# Mutating a minibinder against a Bacteroidales periplasmic heavy metal sensor

The target was a periplasmic heavy metal sensor from Bacteroidales.

Target sequence: MKRFLLILAIALTTLQVYGQGNRKFDPKKFEAELEQFIVTDAALTPQEASAFFPIYKEMQRKQRMLFNKVRRYRHVDIGDDKSCLEAIKNRDEAELEIKKLQQQYHLKFCEILPAKKVLRIIRAEDKFHRQAFRRATGRK

Starting binder: MSVSIVDLPDEADEIVEKTDGLSPELKGLIRYLAANSAPEDVAKILQHGAEHGSLEAMKDFVDELD

Folding the sequences together gives this model.
Amino acid sequence: MKRFLLILAIALTTLQVYGQGNRKFDPKKFEAELEQFIVTDAALTPQEASAFFPIYKEMQRKQRMLFNKVRRYRHVDIGDDKSCLEAIKNRDEAELEIKKLQQQYHLKFCEILPAKKVLRIIRAEDKFHRQAFRRATGRK
Amino acid sequence: MSVSIVDLPDEADEIVEKTDGLSPELKGLIRYLAANSAPEDVAKILQHGAEHGSLEAMKDFVDELD
């Protein structure tokens, strides 16, 4: 019985990897894998994960909105000093806004999780991104 | 030298257009991370690729982060 379950798990893993060969990037699958990696690497309980991920997804949505907002400002004409000064101010303000958003949400995470788990989550994101990049480039 | 979070999506598009040998999955990953990234390490990887213009330079830099 245990050997049958192990063989089935290996087969399912093999099918998953085989189906991914030379395919385009799938953002929904990437996000699901990231969330699962966070649970494991930060050792979240089911209750902690249930409280955390809705807030995490809210932060991700707002962060994407800020990046899209910045793109709308990239048509600034470099023709004179006044326009250049405005562009500099807009760039600096956008970076501050993104960092303020991240700070606000990290504090919110610490309201529902121990700070050590929040730090583990931050580190898990970085680790997962590096692992995903290695896989996509063909390195282990 | 350092990649601004504000410029990261445009720099990602430049990297994927200028770097030979990128798989479709890698191009999509680079663009996704640039549009959603908070991690400074990802920004450094993308900037390093832009400065050195090679997939191998990006791979070597990633290995050094571990």

All structures here were computer models, and all effects on binding were predicted from them rather than measured.

## Design 1: G28R+L33M+D66T

In the starting binder, G28 grazed target F25, L33 rested against target F30 and H129, and D66 formed salt bridges with target R130 and R134. Binding under these mutations was predicted to be impaired, so the starting binder remained the working design. The new residues could not be placed reliably. Threonine cannot keep aspartate's salt bridges, but any of the mutations could have been responsible.

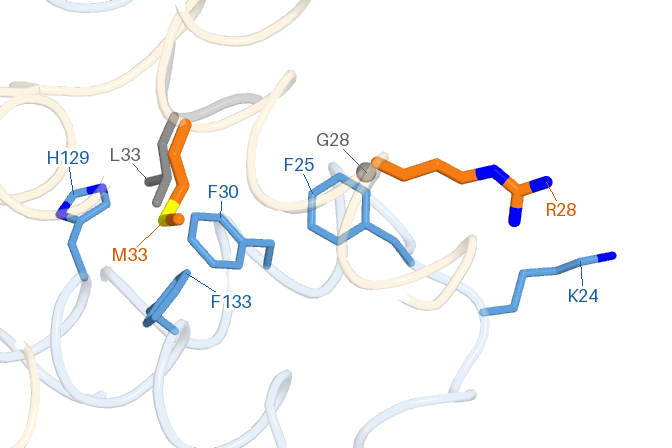
Binder L33M and G28R, with old side chains in gray and new ones in orange, near target F25, F30 and H129 in blue. The close-ups each come from a single predicted structure, whose polar contacts are dashed; the discussion ignores those that don't recur across predictions.

## Design 2: G28F+L29M+V62R

Binder G28 again began beside target F25, while L29 nestled among target F25, F30, A132 and F133, and V62 met target F133 and R134. Under this variant, the modelled interaction was disfavoured, and the mutations were dropped. No trustworthy geometry emerged, although an arginine close to target R134 could plausibly have been repelled.

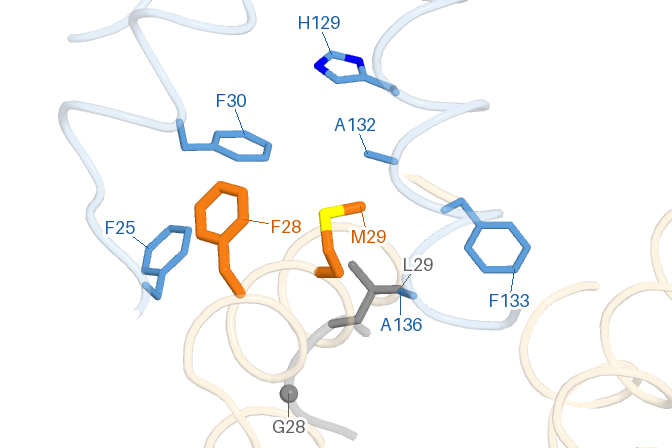
Binder L29M and G28F near target F25, F30, A132 and F133.

## Design 3: P24D+A38M+K59I

Binder P24 skimmed target K24 and F25, and A38 hardly reached target Q63 and Q102. Binder K59 hydrogen-bonded to the backbone of target T137 but lay against the similarly charged R139. Put simply, the binder was predicted to stick more tightly, and this became the working design.

D24 stayed peripheral, M38 reached target F67, I98 and K99, and I59 still touched T137 and R139. Added packing and relief of charge repulsion were both plausible contributors, but neither was isolated.

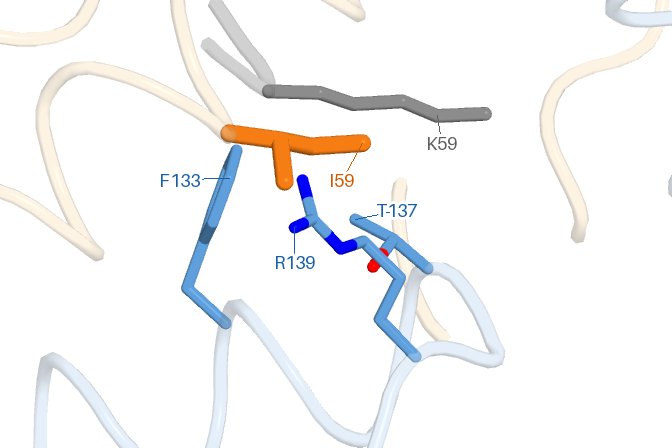
Binder K59I near target F133, T137 and R139.

## Design 4: L29I+D66Y

Binder L29 occupied the cluster of target F25, F30, A132 and F133, and D66 paired with target R130 and R134. These mutations seemed to diminish predicted affinity sharply and were discarded. The model was too uncertain to show new contacts. Isoleucine's branching near the backbone may have fitted poorly, and tyrosine removed a complementary charge.

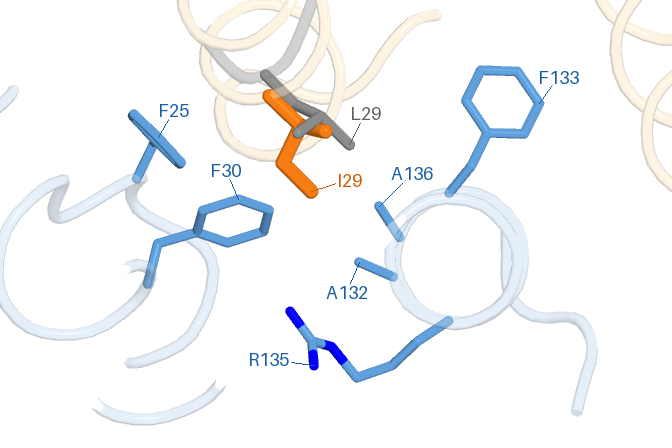
Binder L29I among target F25, F30, A132 and F133.

## Design 5: P39S

P39, in a binder loop, only brushed target E95. P39S was expected to leave the strength of the complex about unchanged, and the working design stood. Serine hydrogen-bonded to target D126, but binder I5 and V6 lost some packing, which may have offset the gain.

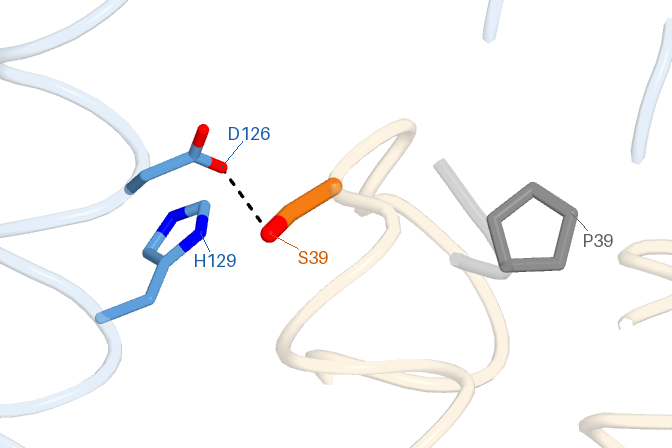
Binder P39S near target D126 and H129, with the old binder laid onto the new pose.

## Design 6: I5F+P39S

Binder I5 lay against target F67, V70 and E95, and P39 still made little contact. Predicted binding strength for I5F+P39S was higher than for the working design, so both mutations were kept.

F5 packed against target F67 and I98, the backbones of binder F5 and V6 hydrogen-bonded to target E95, and S39 again reached D126. Since P39S alone was neutral, the larger hydrophobic ring probably made the difference, perhaps with help from the serine.

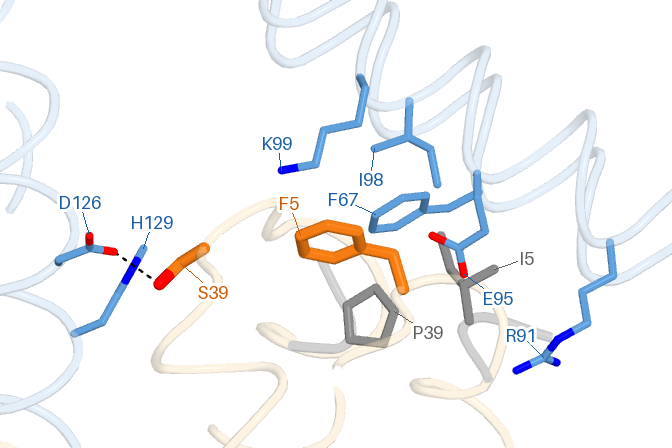
Binder I5F and P39S with target F67, E95, I98 and D126.

## Design 7: D7W

D7, in the binder's first helix, formed a salt bridge with target R91. Computed binding under D7W was impaired, and aspartate stayed. Tryptophan made only glancing contact with target V70, and binder D10 also lost its salt bridge to R74. The mutation apparently gave up charge pairing for very little packing.

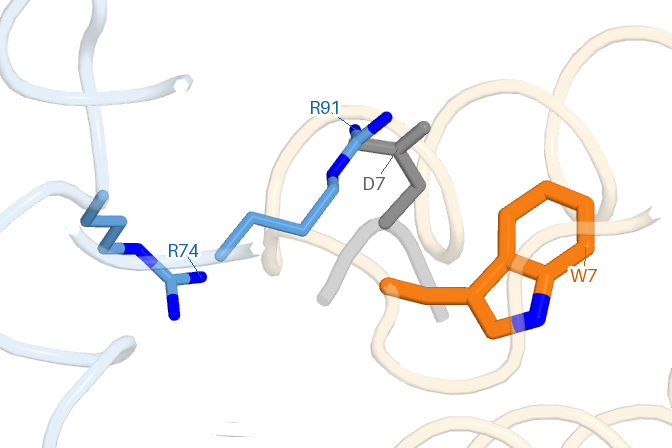
Binder D7W near target R74 and R91.

## Design 8: A35M

A35, in the binder's second helix, scarcely reached target R64 and F67. Under A35M, the predicted interaction was essentially unaffected, and the working design did not change. Methionine settled against target F67 and N68, but the extra contact brought no evident benefit.

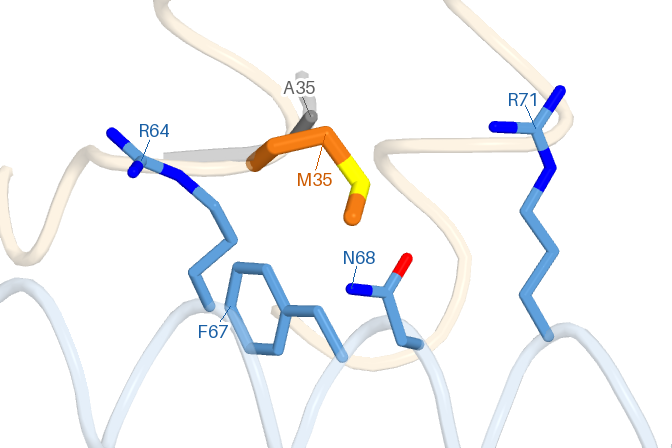
Binder A35M near target R64, F67, N68 and R71.

## Design 9: F5W+M38G+S39E

Binder F5 and M38 both touched target F67 and I98, M38 also met Q63 and Q102, and S39 hydrogen-bonded to target D126. In short, this binder was predicted to stick less tightly and was set aside.

W5 retained packing, whereas G38 kept only a backbone hydrogen bond to target Q102. E39 hydrogen-bonded to target H129 but sat beside the acidic E125 and D126. Repulsion there was a reasonable suspect, though it could not be separated from the other changes.

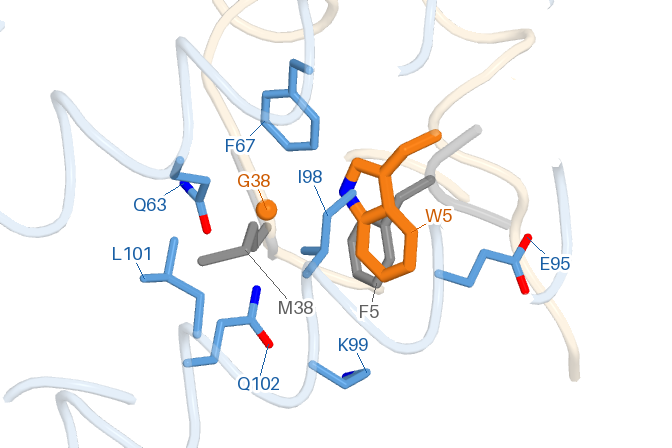
Binder F5W and M38G near target Q63, F67, I98 and Q102.

## Design 10: M58I

M58, in the binder's fourth helix, had no consistent contact with the target at this stage. M58I seemed to leave predicted affinity intact and was not adopted. Isoleucine made no lasting contact either, which was consistent with the neutral result.

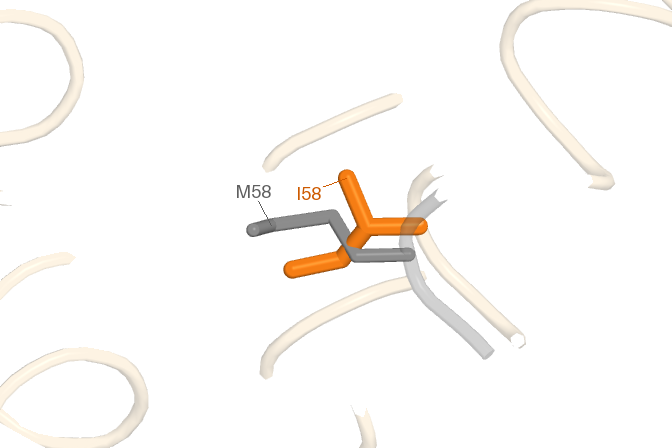
Binder M58I, with no target residue close enough to be drawn.

## Design 11: P9Q

P9, in the binder's first helix, leaned on target R71. P9Q was expected to strengthen the complex and joined the working design. Glutamine kept that packing while hydrogen-bonding to target R71 and the backbone of F67. Its amide can donate and accept hydrogen bonds, unlike proline's side chain, which probably explained the gain.

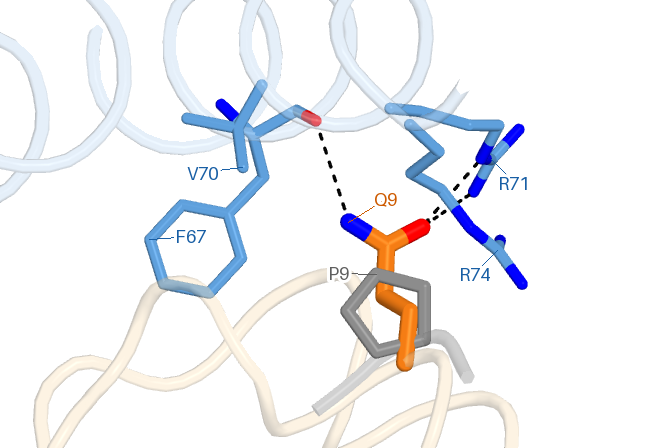
Binder P9Q near target F67, V70, R71 and R74.

## Design 12: D13Q

Binder D13 formed a salt bridge with target R74. Modelled binding strength for D13Q seemed level with the working design, which kept its aspartate. Glutamine had no persistent target contact, but binder D10 gained packing against R74 and may have compensated.

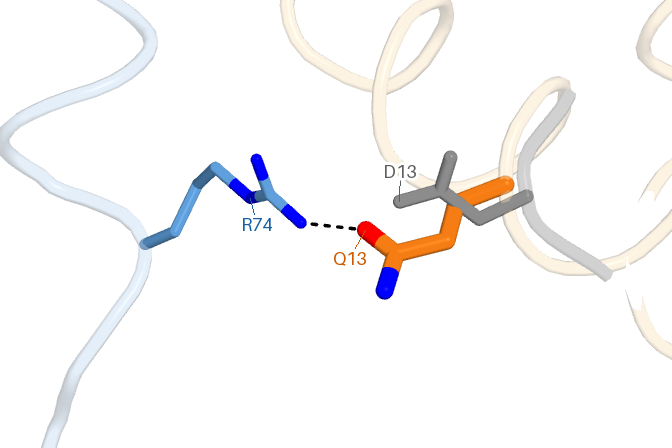
Binder D13Q beside target R74.

## Design 13: M58I

In the working design, now carrying Q9, M58 touched target F133. Binding under M58I was predicted to be improved, and the mutation was carried forward. Isoleucine had no stable target contact, so the contacts did not explain the gain. The same mutation had been neutral in design 10, suggesting that its effect depended on the background.

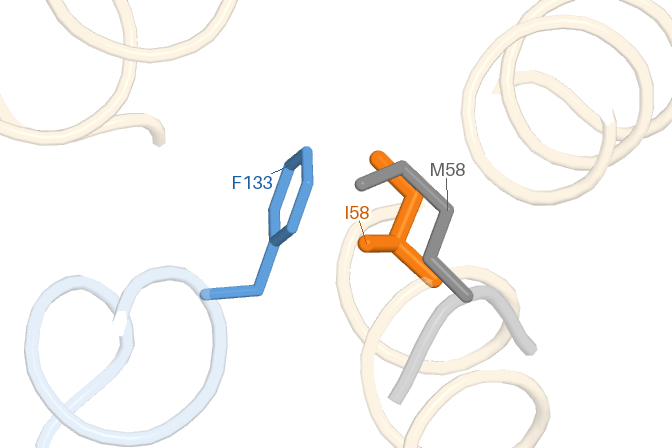
Binder M58I near target F133.

## Design 14: D20P+A35M+F61M

Binder D20 and F61 made no regular contact with the target, while A35 lightly touched target R64 and F67. Under this variant, the computed interaction was favoured, and it became the working design.

M35 lay against target F67, N68 and R71, while P20 and M61 stayed out of the interface. Binder I58 also gained contact with F133. Because A35M alone had been neutral earlier, changes within the binder's own fold may have contributed.

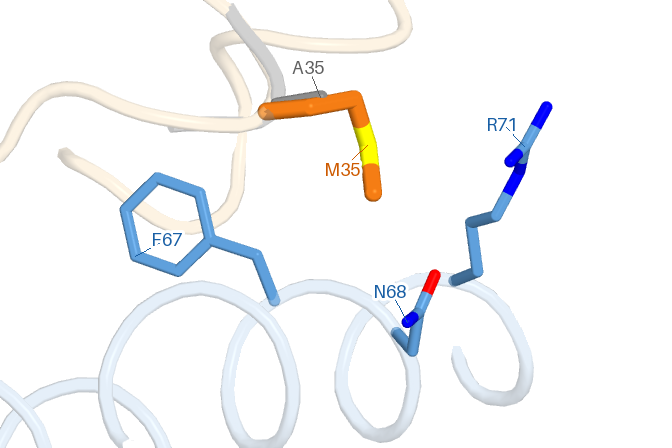
Binder A35M against target F67, N68 and R71.

## Design 15: L29P

L29 projected from the binder's second helix toward target F25, F30, A132 and F133. Put simply, L29P was predicted to make the binder stick far less tightly, so leucine stayed. Proline reached only F25. It probably left the hydrophobic cluster underfilled and, lacking a backbone NH, may also have distorted the helix.

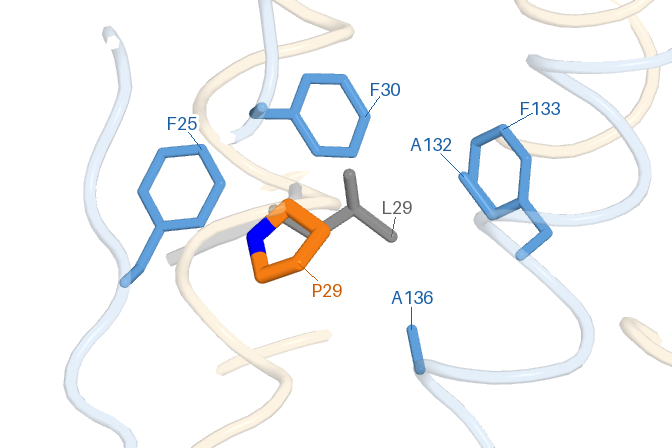
Binder L29P near target F25, F30, A132 and F133.

## Design 16: F5Y+I45K

Binder F5 touched target I98 and hydrogen-bonded through its backbone to E95, while I45, in the third helix, rested on target F133. The pair seemed to diminish modelled affinity greatly and was rejected.

Y5 preserved phenylalanine's contacts, and K45 still met F133. Placing a charge against that hydrophobic ring was the likelier problem, though a cost from tyrosine's hydroxyl could not be excluded.

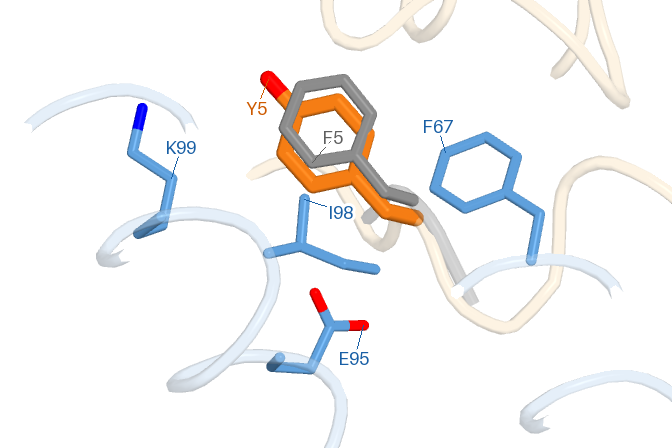
Binder F5Y near target F67, E95, I98 and K99.

## Design 17: D24P+M35G+M38A

Binder D24 grazed target R23 and K24, M35 covered target F67, N68 and R71, and M38 reached target M59, Q63, F67, I98, L101 and Q102. These mutations were expected to leave the complex about as strong as before and were not kept.

P24 and G35 made only faint contact, while A38 retained F67 and the backbone hydrogen bond to Q102. Much of the methionine packing thus appeared dispensable, unless other changes compensated, such as binder F5 regaining target F67.

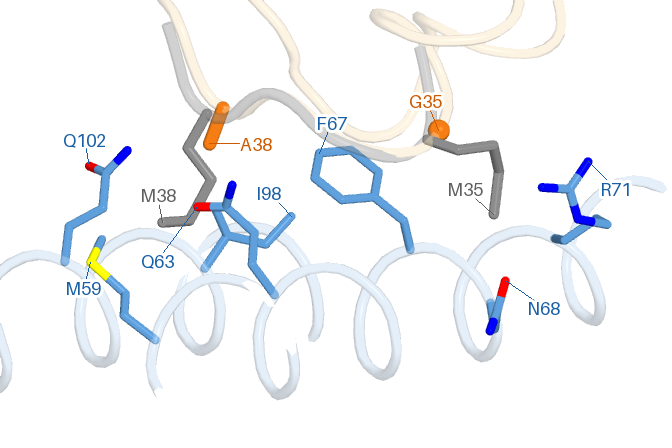
Binder M38A and M35G near target Q63, F67, N68, I98 and Q102.

## Design 18: L26I+L29F+V62W

Binder L26 touched target F133, A136 and T137, L29 filled the neighbouring aromatic cluster, and V62 met target R130, F133 and R134. Predicted binding strength for this variant was far lower than for the working design, which was retained.

I26 kept only A136, F29 contacted the same residues as leucine had, and W62 exchanged R134 for target H129. Larger rings may have crowded the surface around F133, but no single mutation could be blamed.

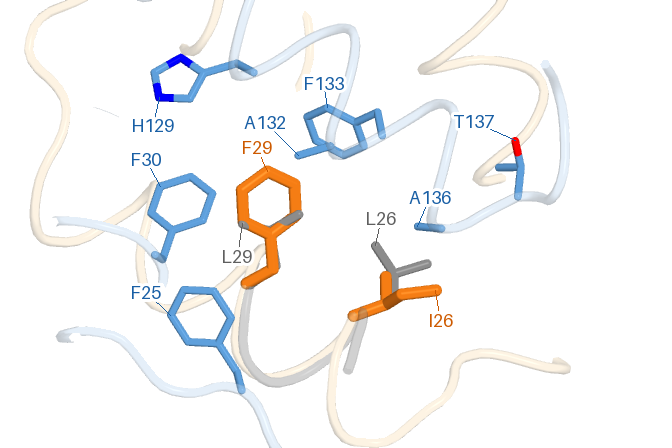
Binder L29F and L26I near target F25, F30, F133, A136 and T137.

## Design 19: Q9V+L33M+D63W

Binder Q9 hydrogen-bonded to the backbone of target F67 and lay along R71 and R74. L33 touched target F30 and F133, and D63 paired with target R134. Modelled binding under these mutations was impaired, and they were dropped.

V9 kept only its packing against R71, M33 added target H129, and W63 lay against target R139. The lost hydrogen bond and salt bridge may have outweighed the new packing.

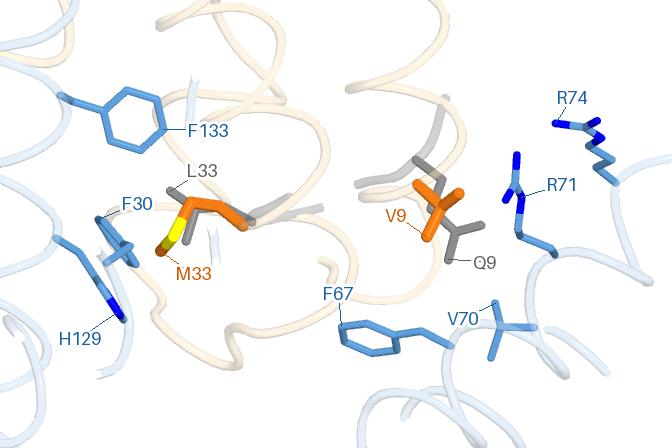
Binder L33M and Q9V near target F30, F67, R71, H129 and F133.

## The final design and what this target wants

The best binder was design 14, carrying I5F+P9Q+D20P+P24D+A35M+A38M+P39S+M58I+K59I+F61M. It was predicted to bind far better than the starting binder, with a confidently modelled interface.

Final sequence: MSVSFVDLQDEADEIVEKTPGLSDELKGLIRYLAMNSMSEDVAKILQHGAEHGSLEAIIDMVDELD

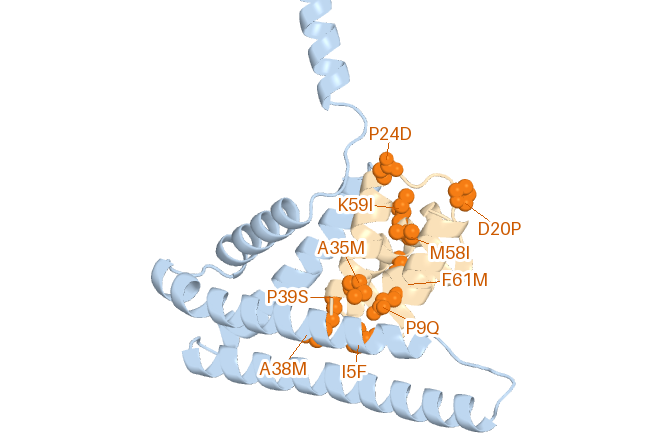
The whole final complex, with the target in pale blue, the binder in pale orange and side chains that differ from the start as orange spheres.

The predictions favoured medium-sized aliphatic side chains at binder L26, L29, L33, I45 and V62, around target F133 and the neighbouring F25 and F30, with binder Y32 alongside. The evidence was clearest at L29, since the other aliphatic positions were changed only in combinations. Near target F67 and I98, the models favoured phenylalanine at binder position 5, accompanied by S39, and a hydrogen-bonding glutamine at position 9.

They also favoured acidic residues facing the target's arginines, most clearly binder D7 against R91, and more tentatively D63 and D66 in the region of R130 and R134. Binder D13 and the methionines at 35 and 38 appeared more forgiving.

The changes to avoid, by these predictions, were proline at binder position 29 and trading the D7 salt bridge for bulk. Combined mutations also argued against positive charges or larger rings beside target F133, and against an acid at binder position 39 next to target E125 and D126.